Interviewer: The target is the DUF3343 domain-containing protein from Ruminococcus.

Its sequence is: MCGIKQEKVKNMENNLIIFDSITPVMKSRDLLKNHRISSRIVRTPAKLRKKSCGYSLYVKNGFSDALKIIKDNNVRYIGTSAVDYI

The starting minibinder is: PSEEAREALAQANSLAEILIEEGAEEDREVIRQFFRDARRYIRENADDPEKIAEIEARIDAFSKFLFQKIRAARQQ

Folding the sequences together gives this model.
Amino acid sequence: MCGIKQEKVKNMENNLIIFDSITPVMKSRDLLKNHRISSRIVRTPAKLRKKSCGYSLYVKNGFSDALKIIKDNNVRYIGTSAVDYI
Amino acid sequence: PSEEAREALAQANSLAEILIEEGAEEDREVIRQFFRDARRYIRENADDPEKIAEIEARIDAFSKFLFQKIRAARQQ
Repeated sequence: MCGIKQEKVKNMENNLIIFDSITPVMKSRDLLKNHRISSRIVRTPAKLRKKSCGYSLYVKNGFSDALKIIKDNNVRYIGTSAVDYI
Repeated sequence: PSEEAREALAQANSLAEILIEEGAEEDREVIRQFFRDARRYIRENADDPEKIAEIEARIDAFSKFLFQKIRAARQQ
């Protein structure tokens, strides 16, 4: 089963939005770009998935705004997390 | 290298890995060549923010095209 585990946060601000397929990640990156929020498409870190599942958006700055935009545009995501560096 | 150039290289490396793994065998060499050229351009122009922005836009366009192609292939 493709799944995610919520990684325990190191008291860091969230910076990763996790998706389970290419389509929502592409849509979300376009939405963020249109709102001038920088993001990077990355493969979801292995610690956050059971196998070769999913892609994520890494959002270094403006994460709260990014998540709001994605939610407001009804794009489904499956989780969020914080990573130290990608 | 500037922070902009370092981030551009990180995105290029991440996208190259994803597109090679997910893309069709027939596209593999064109993907490798595009990202070799893109990384070279970033390194040669690392201190020029305008040129870094230019190559970032080209990487985004190329990647979007290939992601759409991959999505289409998986719908068949």

Designer: All structures and binding outcomes here are computed, and none is confirmed by measurement.

Interviewer: In round one, does the binder change R74N tighten binding?

Designer: No, predicted binding is about the same. R74, on helix 3, only grazes target I22, and asparagine finds no lasting partner, so there seems little to lose. The starting design remains the baseline.

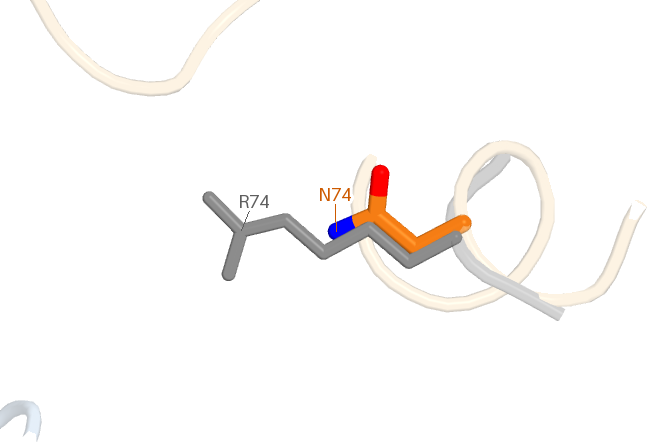
R74N, with the old binder laid onto the new pose, the old side chain gray and the new orange; target residues, blue elsewhere, are too distant to draw. Each close-up shows one of several predicted models, with close polar atoms joined by dashes; the description keeps to bonds found in a majority of the models.

Interviewer: Does E22F favour or disfavour binding?

Designer: Neither, in the prediction. On helix 1, E22 forms a salt bridge with target R43 and a hydrogen bond with target Y55. Phenylalanine rests against both instead, perhaps making up in packing for the lost polar bonds.

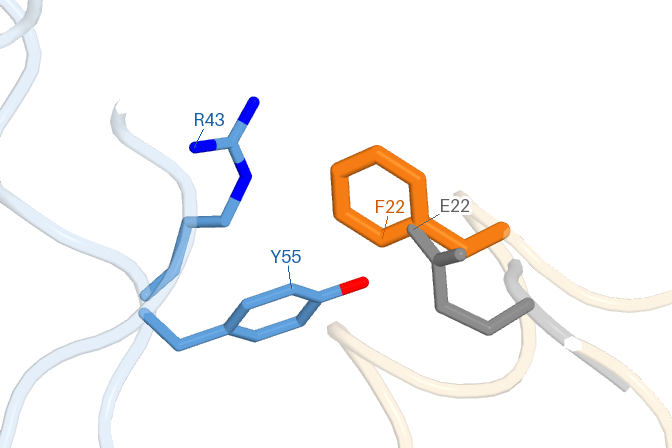
E22F beside target R43 and Y55.

Interviewer: Should I prioritize Q11Y?

Designer: No, predicted binding falls. Q11, on helix 1, lies against target R40. The tyrosine variant cannot be placed reliably on the target, so contacts cannot explain the loss.

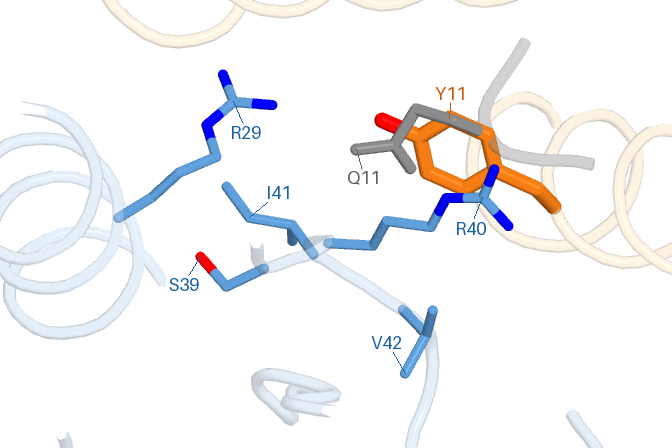
Q11Y among target R29, S39, R40, I41 and V42.

Interviewer: Does A10E bind more tightly than the baseline?

Designer: No, about as tightly, as modelled. Alanine on helix 1 hardly reaches target R40, whereas glutamate forms a salt bridge with it. Binder E7 loses its own bridge to that arginine, so one pairing may simply replace another.

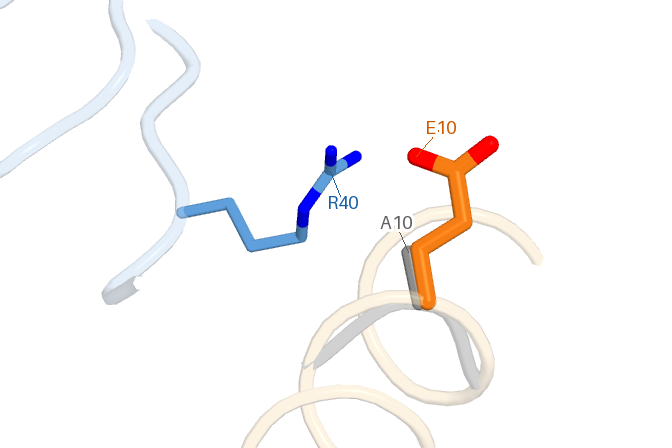
A10E beside target R40, with the old binder overlaid on the new pose.

Interviewer: Does E21W help or hinder binding?

Designer: It is predicted to do neither. This helix 1 position trades a salt bridge with target R43 for packing against it. Aromatic rings associate well with arginine, which may compensate.

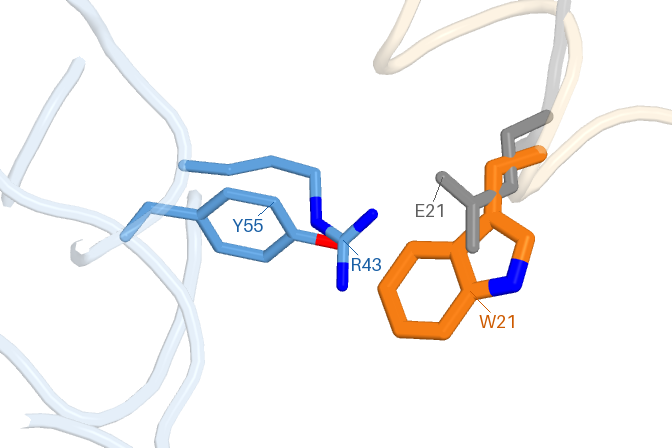
E21W beside target R43 and Y55.

Interviewer: Is E22D worth prioritizing?

Designer: Yes, predicted binding rises greatly, and this becomes the baseline. Aspartate keeps the salt bridge to target R43 and the hydrogen bond to target Y55, though it no longer packs against the latter. Binder I18 now meets target R43, while binder E7 switches from target R40 to S38. The shorter acid plausibly lets helix 1 settle more snugly.

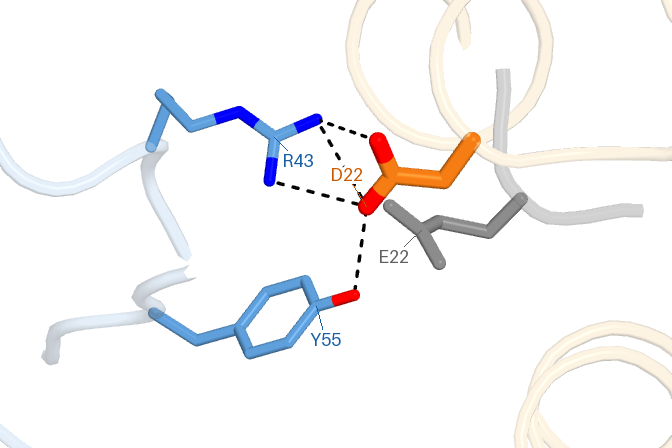
E22D beside target R43 and Y55.

Interviewer: With D22 in place, does A10W bind more tightly?

Designer: No, far less tightly in the prediction. In this baseline, A10 sits against target R40, which tryptophan only brushes. Its large double ring may fit poorly, though that contact alone hardly explains so large a loss.

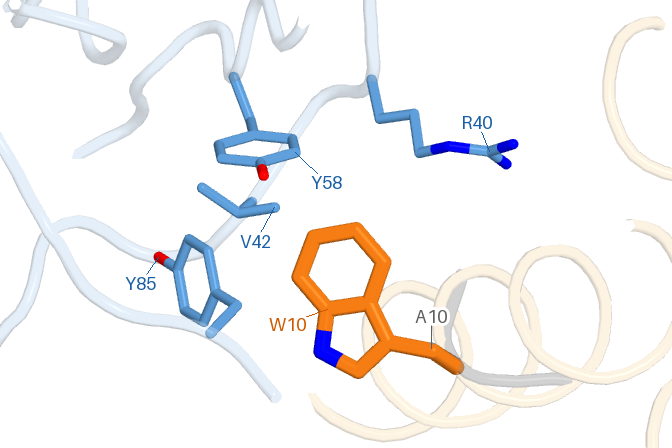
A10W with target R40, V42, Y58 and Y85, the old binder overlaid on the new pose.

Interviewer: Is D60M favourable or unfavourable?

Designer: It favours predicted binding and joins E22D in the baseline. D60, on helix 3, originally paired with target R29 and K33, but by now sits near the like charge of target D30. Methionine probably relieves that repulsion, and it lies along target R29. Binder Q11 gains contacts with target R29 and I41, and binder E7 regains its bridge to target R40, although binder K64 loses its bridge to target D30.

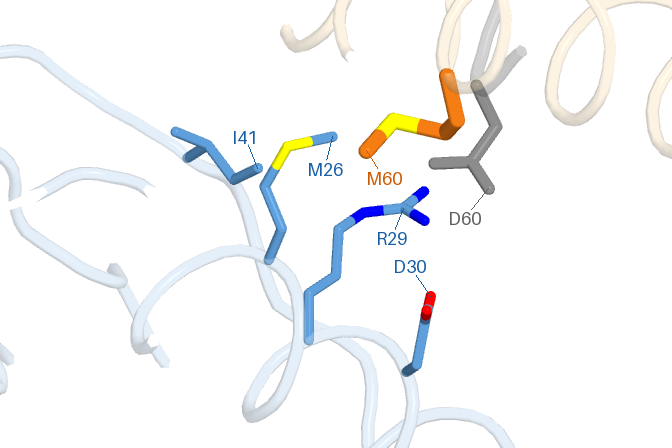
D60M among target M26, R29, D30 and I41.

Interviewer: Should I give R71E priority?

Designer: There is no particular reason to; computed binding is essentially unchanged. R71, on helix 3, hydrogen-bonds to target T23, while glutamate merely skims target I22. A new hydrogen bond from binder R74 to target Y55 may offset the loss.

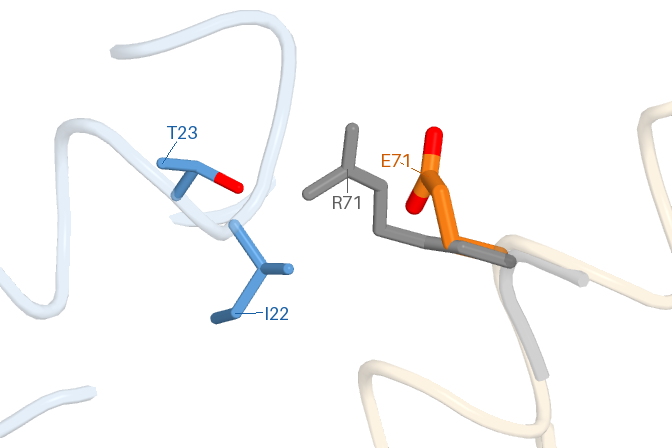
R71E beside target I22 and T23.

Interviewer: Does A10Q tighten binding?

Designer: No, the prediction stays level. Glutamine adds a hydrogen bond to target R40, but binder E7 loses its salt bridge there, and binder Q11 its bond to target R29. As with A10E, this looks like an exchange of contacts.

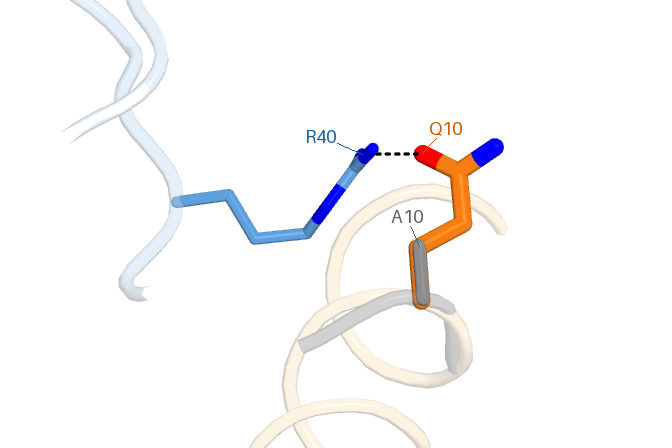
A10Q beside target R40.

Interviewer: Does K64L work for or against binding?

Designer: Neither, as modelled. Lysine and leucine both lean on target M26 from helix 3, suggesting that the hydrocarbon portion matters more than the charge in this baseline.

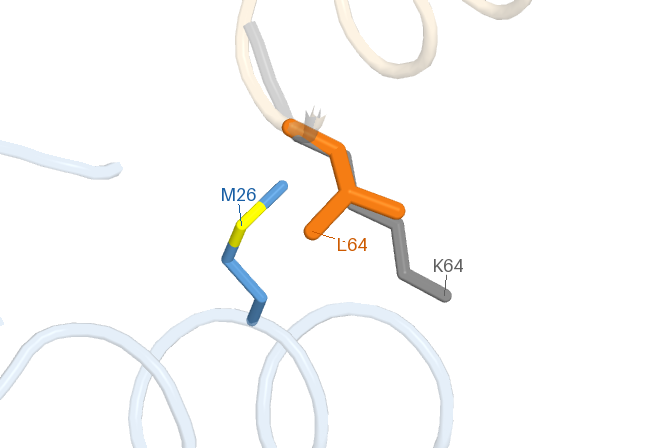
K64L beside target M26.

Interviewer: Would you prioritize E21R?

Designer: No, predicted binding falls sharply. The salt bridge to target R43 disappears, the new arginine finds no stable contact, and the binder sits differently. Since tryptophan was tolerated here in the starting design, repulsion between positive charges is a likelier cause than the missing bridge alone.

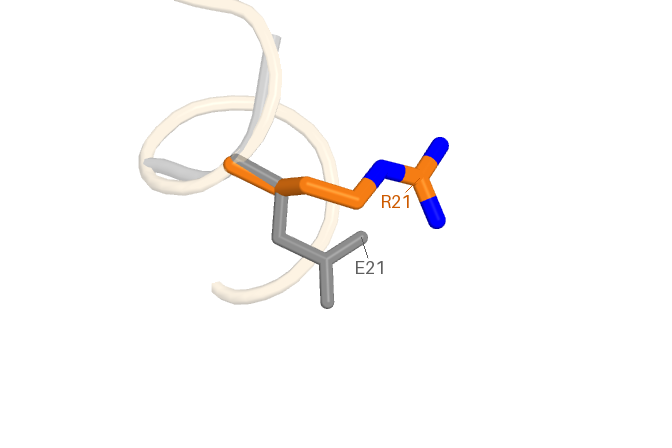
E21R, with the old binder overlaid on the new pose and no target residue near enough to draw.

Interviewer: Does Q11I hold the target more tightly?

Designer: No, less tightly, by prediction. Glutamine hydrogen-bonds to target R29 and the backbone of target I41. Isoleucine still touches target R40 but can make neither bond. New contacts elsewhere, including a bridge from binder E56 to target R29, apparently fail to compensate.

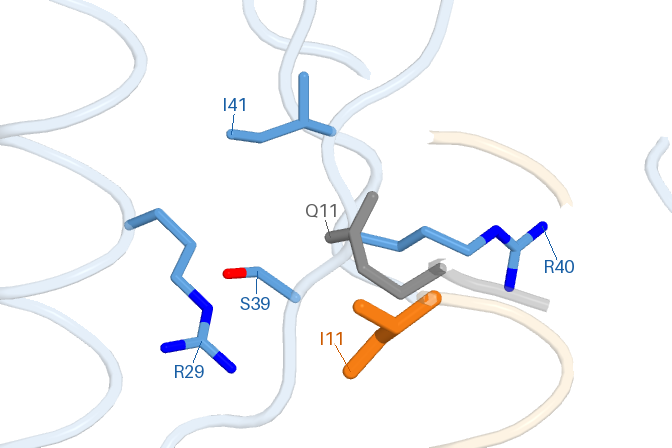
Q11I among target R29, S39, R40 and I41.

Interviewer: Does R71M favour or disfavour binding?

Designer: It is expected to do neither. The hydrogen bond to target T23 gives way to nonpolar contact with target I22, seemingly an even trade.

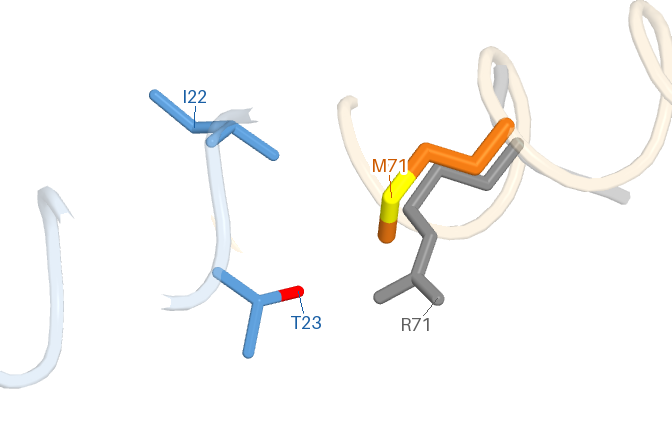
R71M beside target I22 and T23.

Interviewer: Does R71K deserve priority?

Designer: Not particularly; predicted binding holds steady. Lysine keeps the charge but scarcely reaches target T23. With glutamate and methionine also tolerated, the original hydrogen bond looks dispensable.

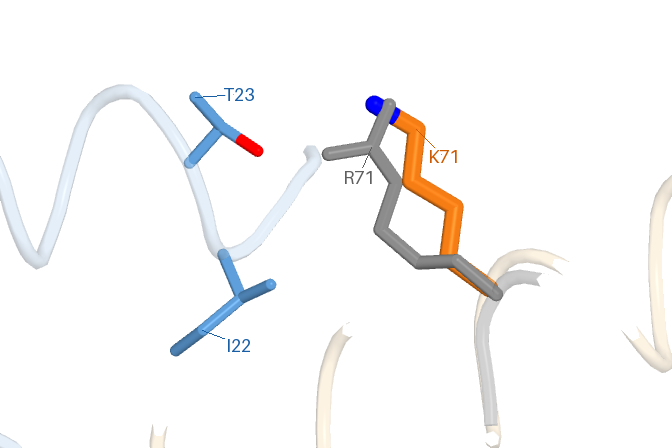
R71K beside target I22 and T23.

Interviewer: Is I18M a tighter binder than the baseline?

Designer: No, it is modelled as about equally tight. I18, on helix 1, nestles against target V42, R43 and Y55. Methionine keeps those and adds target I41, so isoleucine may already cover this patch adequately.

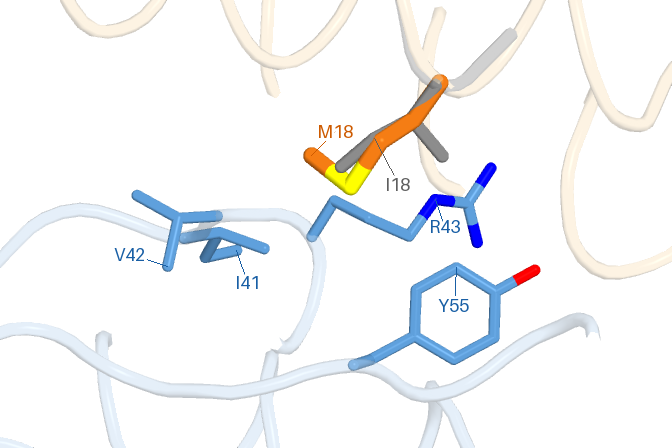
I18M among target I41, V42, R43 and Y55.

Interviewer: How does S14L affect binding?

Designer: It disfavours predicted binding. S14, on helix 1, hydrogen-bonds to the backbone of target I41, in a strand. Leucine loses that bond and rests on target R40, while binder Q11 loses its bond to target R29. The added bulk, the lost bonds or both could be responsible.

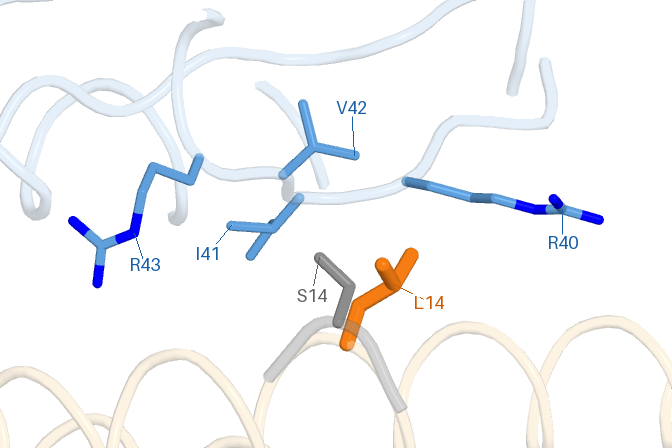
S14L along target R40, I41, V42 and R43.

Interviewer: Should I prioritize R74K?

Designer: Nothing argues for it; expected binding is much the same. Arginine only brushes target Y55, and lysine makes no persistent contact, which again suggests a peripheral position. The baseline still carries just E22D and D60M.

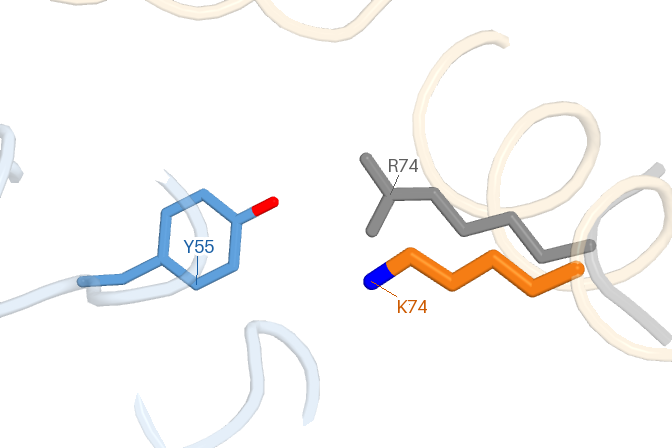
R74K near target Y55.

Interviewer: Do A10Y, S14A, E56D and K64R together tighten binding?

Designer: Yes, predicted binding is tighter, and all four enter the baseline. Y10 keeps the contact with target R40 and reaches target I86, in a loop. A14 gives up serine's hydrogen bond and only skims target I41 and V42. On helix 3, E56 hardly meets target R29 and K33, whereas D56 forms salt bridges with both. R64 lies against target M26, as lysine does.

The new bridges and tyrosine packing are plausible contributors, but this round isolates no single change. It does suggest that, in this combination, position 10 can accept a ring and position 14 can do without its hydroxyl.

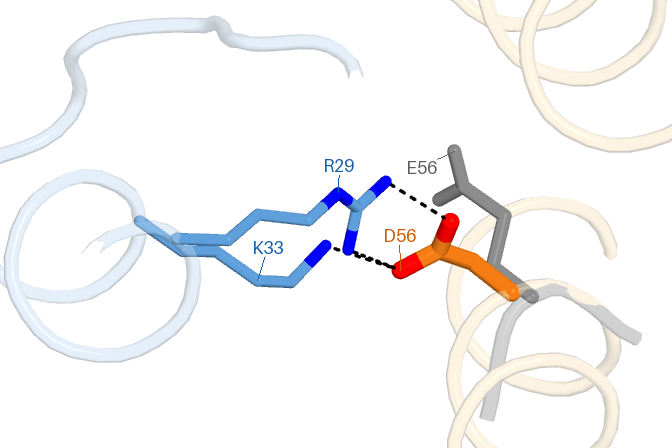
E56D beside target R29 and K33.

Interviewer: Which design is best overall?

Designer: The one carrying A10Y, S14A, E22D, E56D, D60M and K64R. It is predicted to bind far better than the start, with a confidently modelled interface.

Its sequence is: PSEEAREALYQANALAEILIEDGAEEDREVIRQFFRDARRYIRENADDPEKIAEIDARIMAFSRFLFQKIRAARQQ

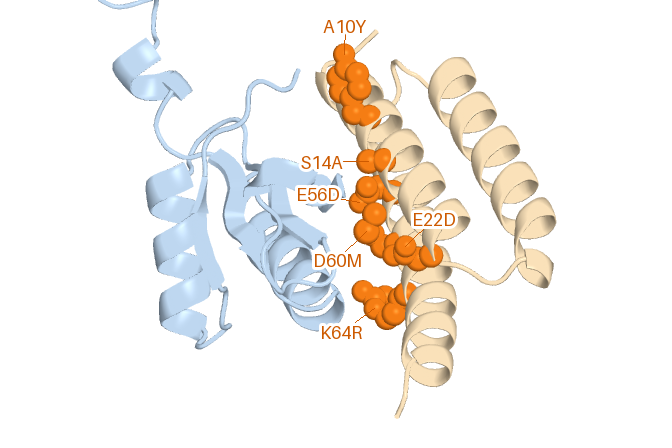
The whole final complex, with the target pale blue, the binder pale orange and side chains that differ from the start as orange spheres.

Interviewer: What does this target want from a binder?

Designer: The predictions favour acids facing its basic residues, with close packing between them. On binder helix 1, that means E7 by target R40, and E21 and especially the short D22 by target R43. Binder position 11 prefers glutamine, which bonds to target R29 and the I41 backbone. Hydrophobic binder residues L15 and I18 cover the target strands around I41 and Y55.

On helix 3, the favoured design places D56 by target R29 and K33, uncharged M60 against target R29, and F67, never varied, against target I22, M26 and Y55. Binder positions 64, 71 and 74 tolerate the replacements tried.

The predictions argue against a positive charge at binder position 21, tryptophan at 10, tyrosine or isoleucine at 11, leucine in place of a small residue at 14, and an acid at 60 near target D30.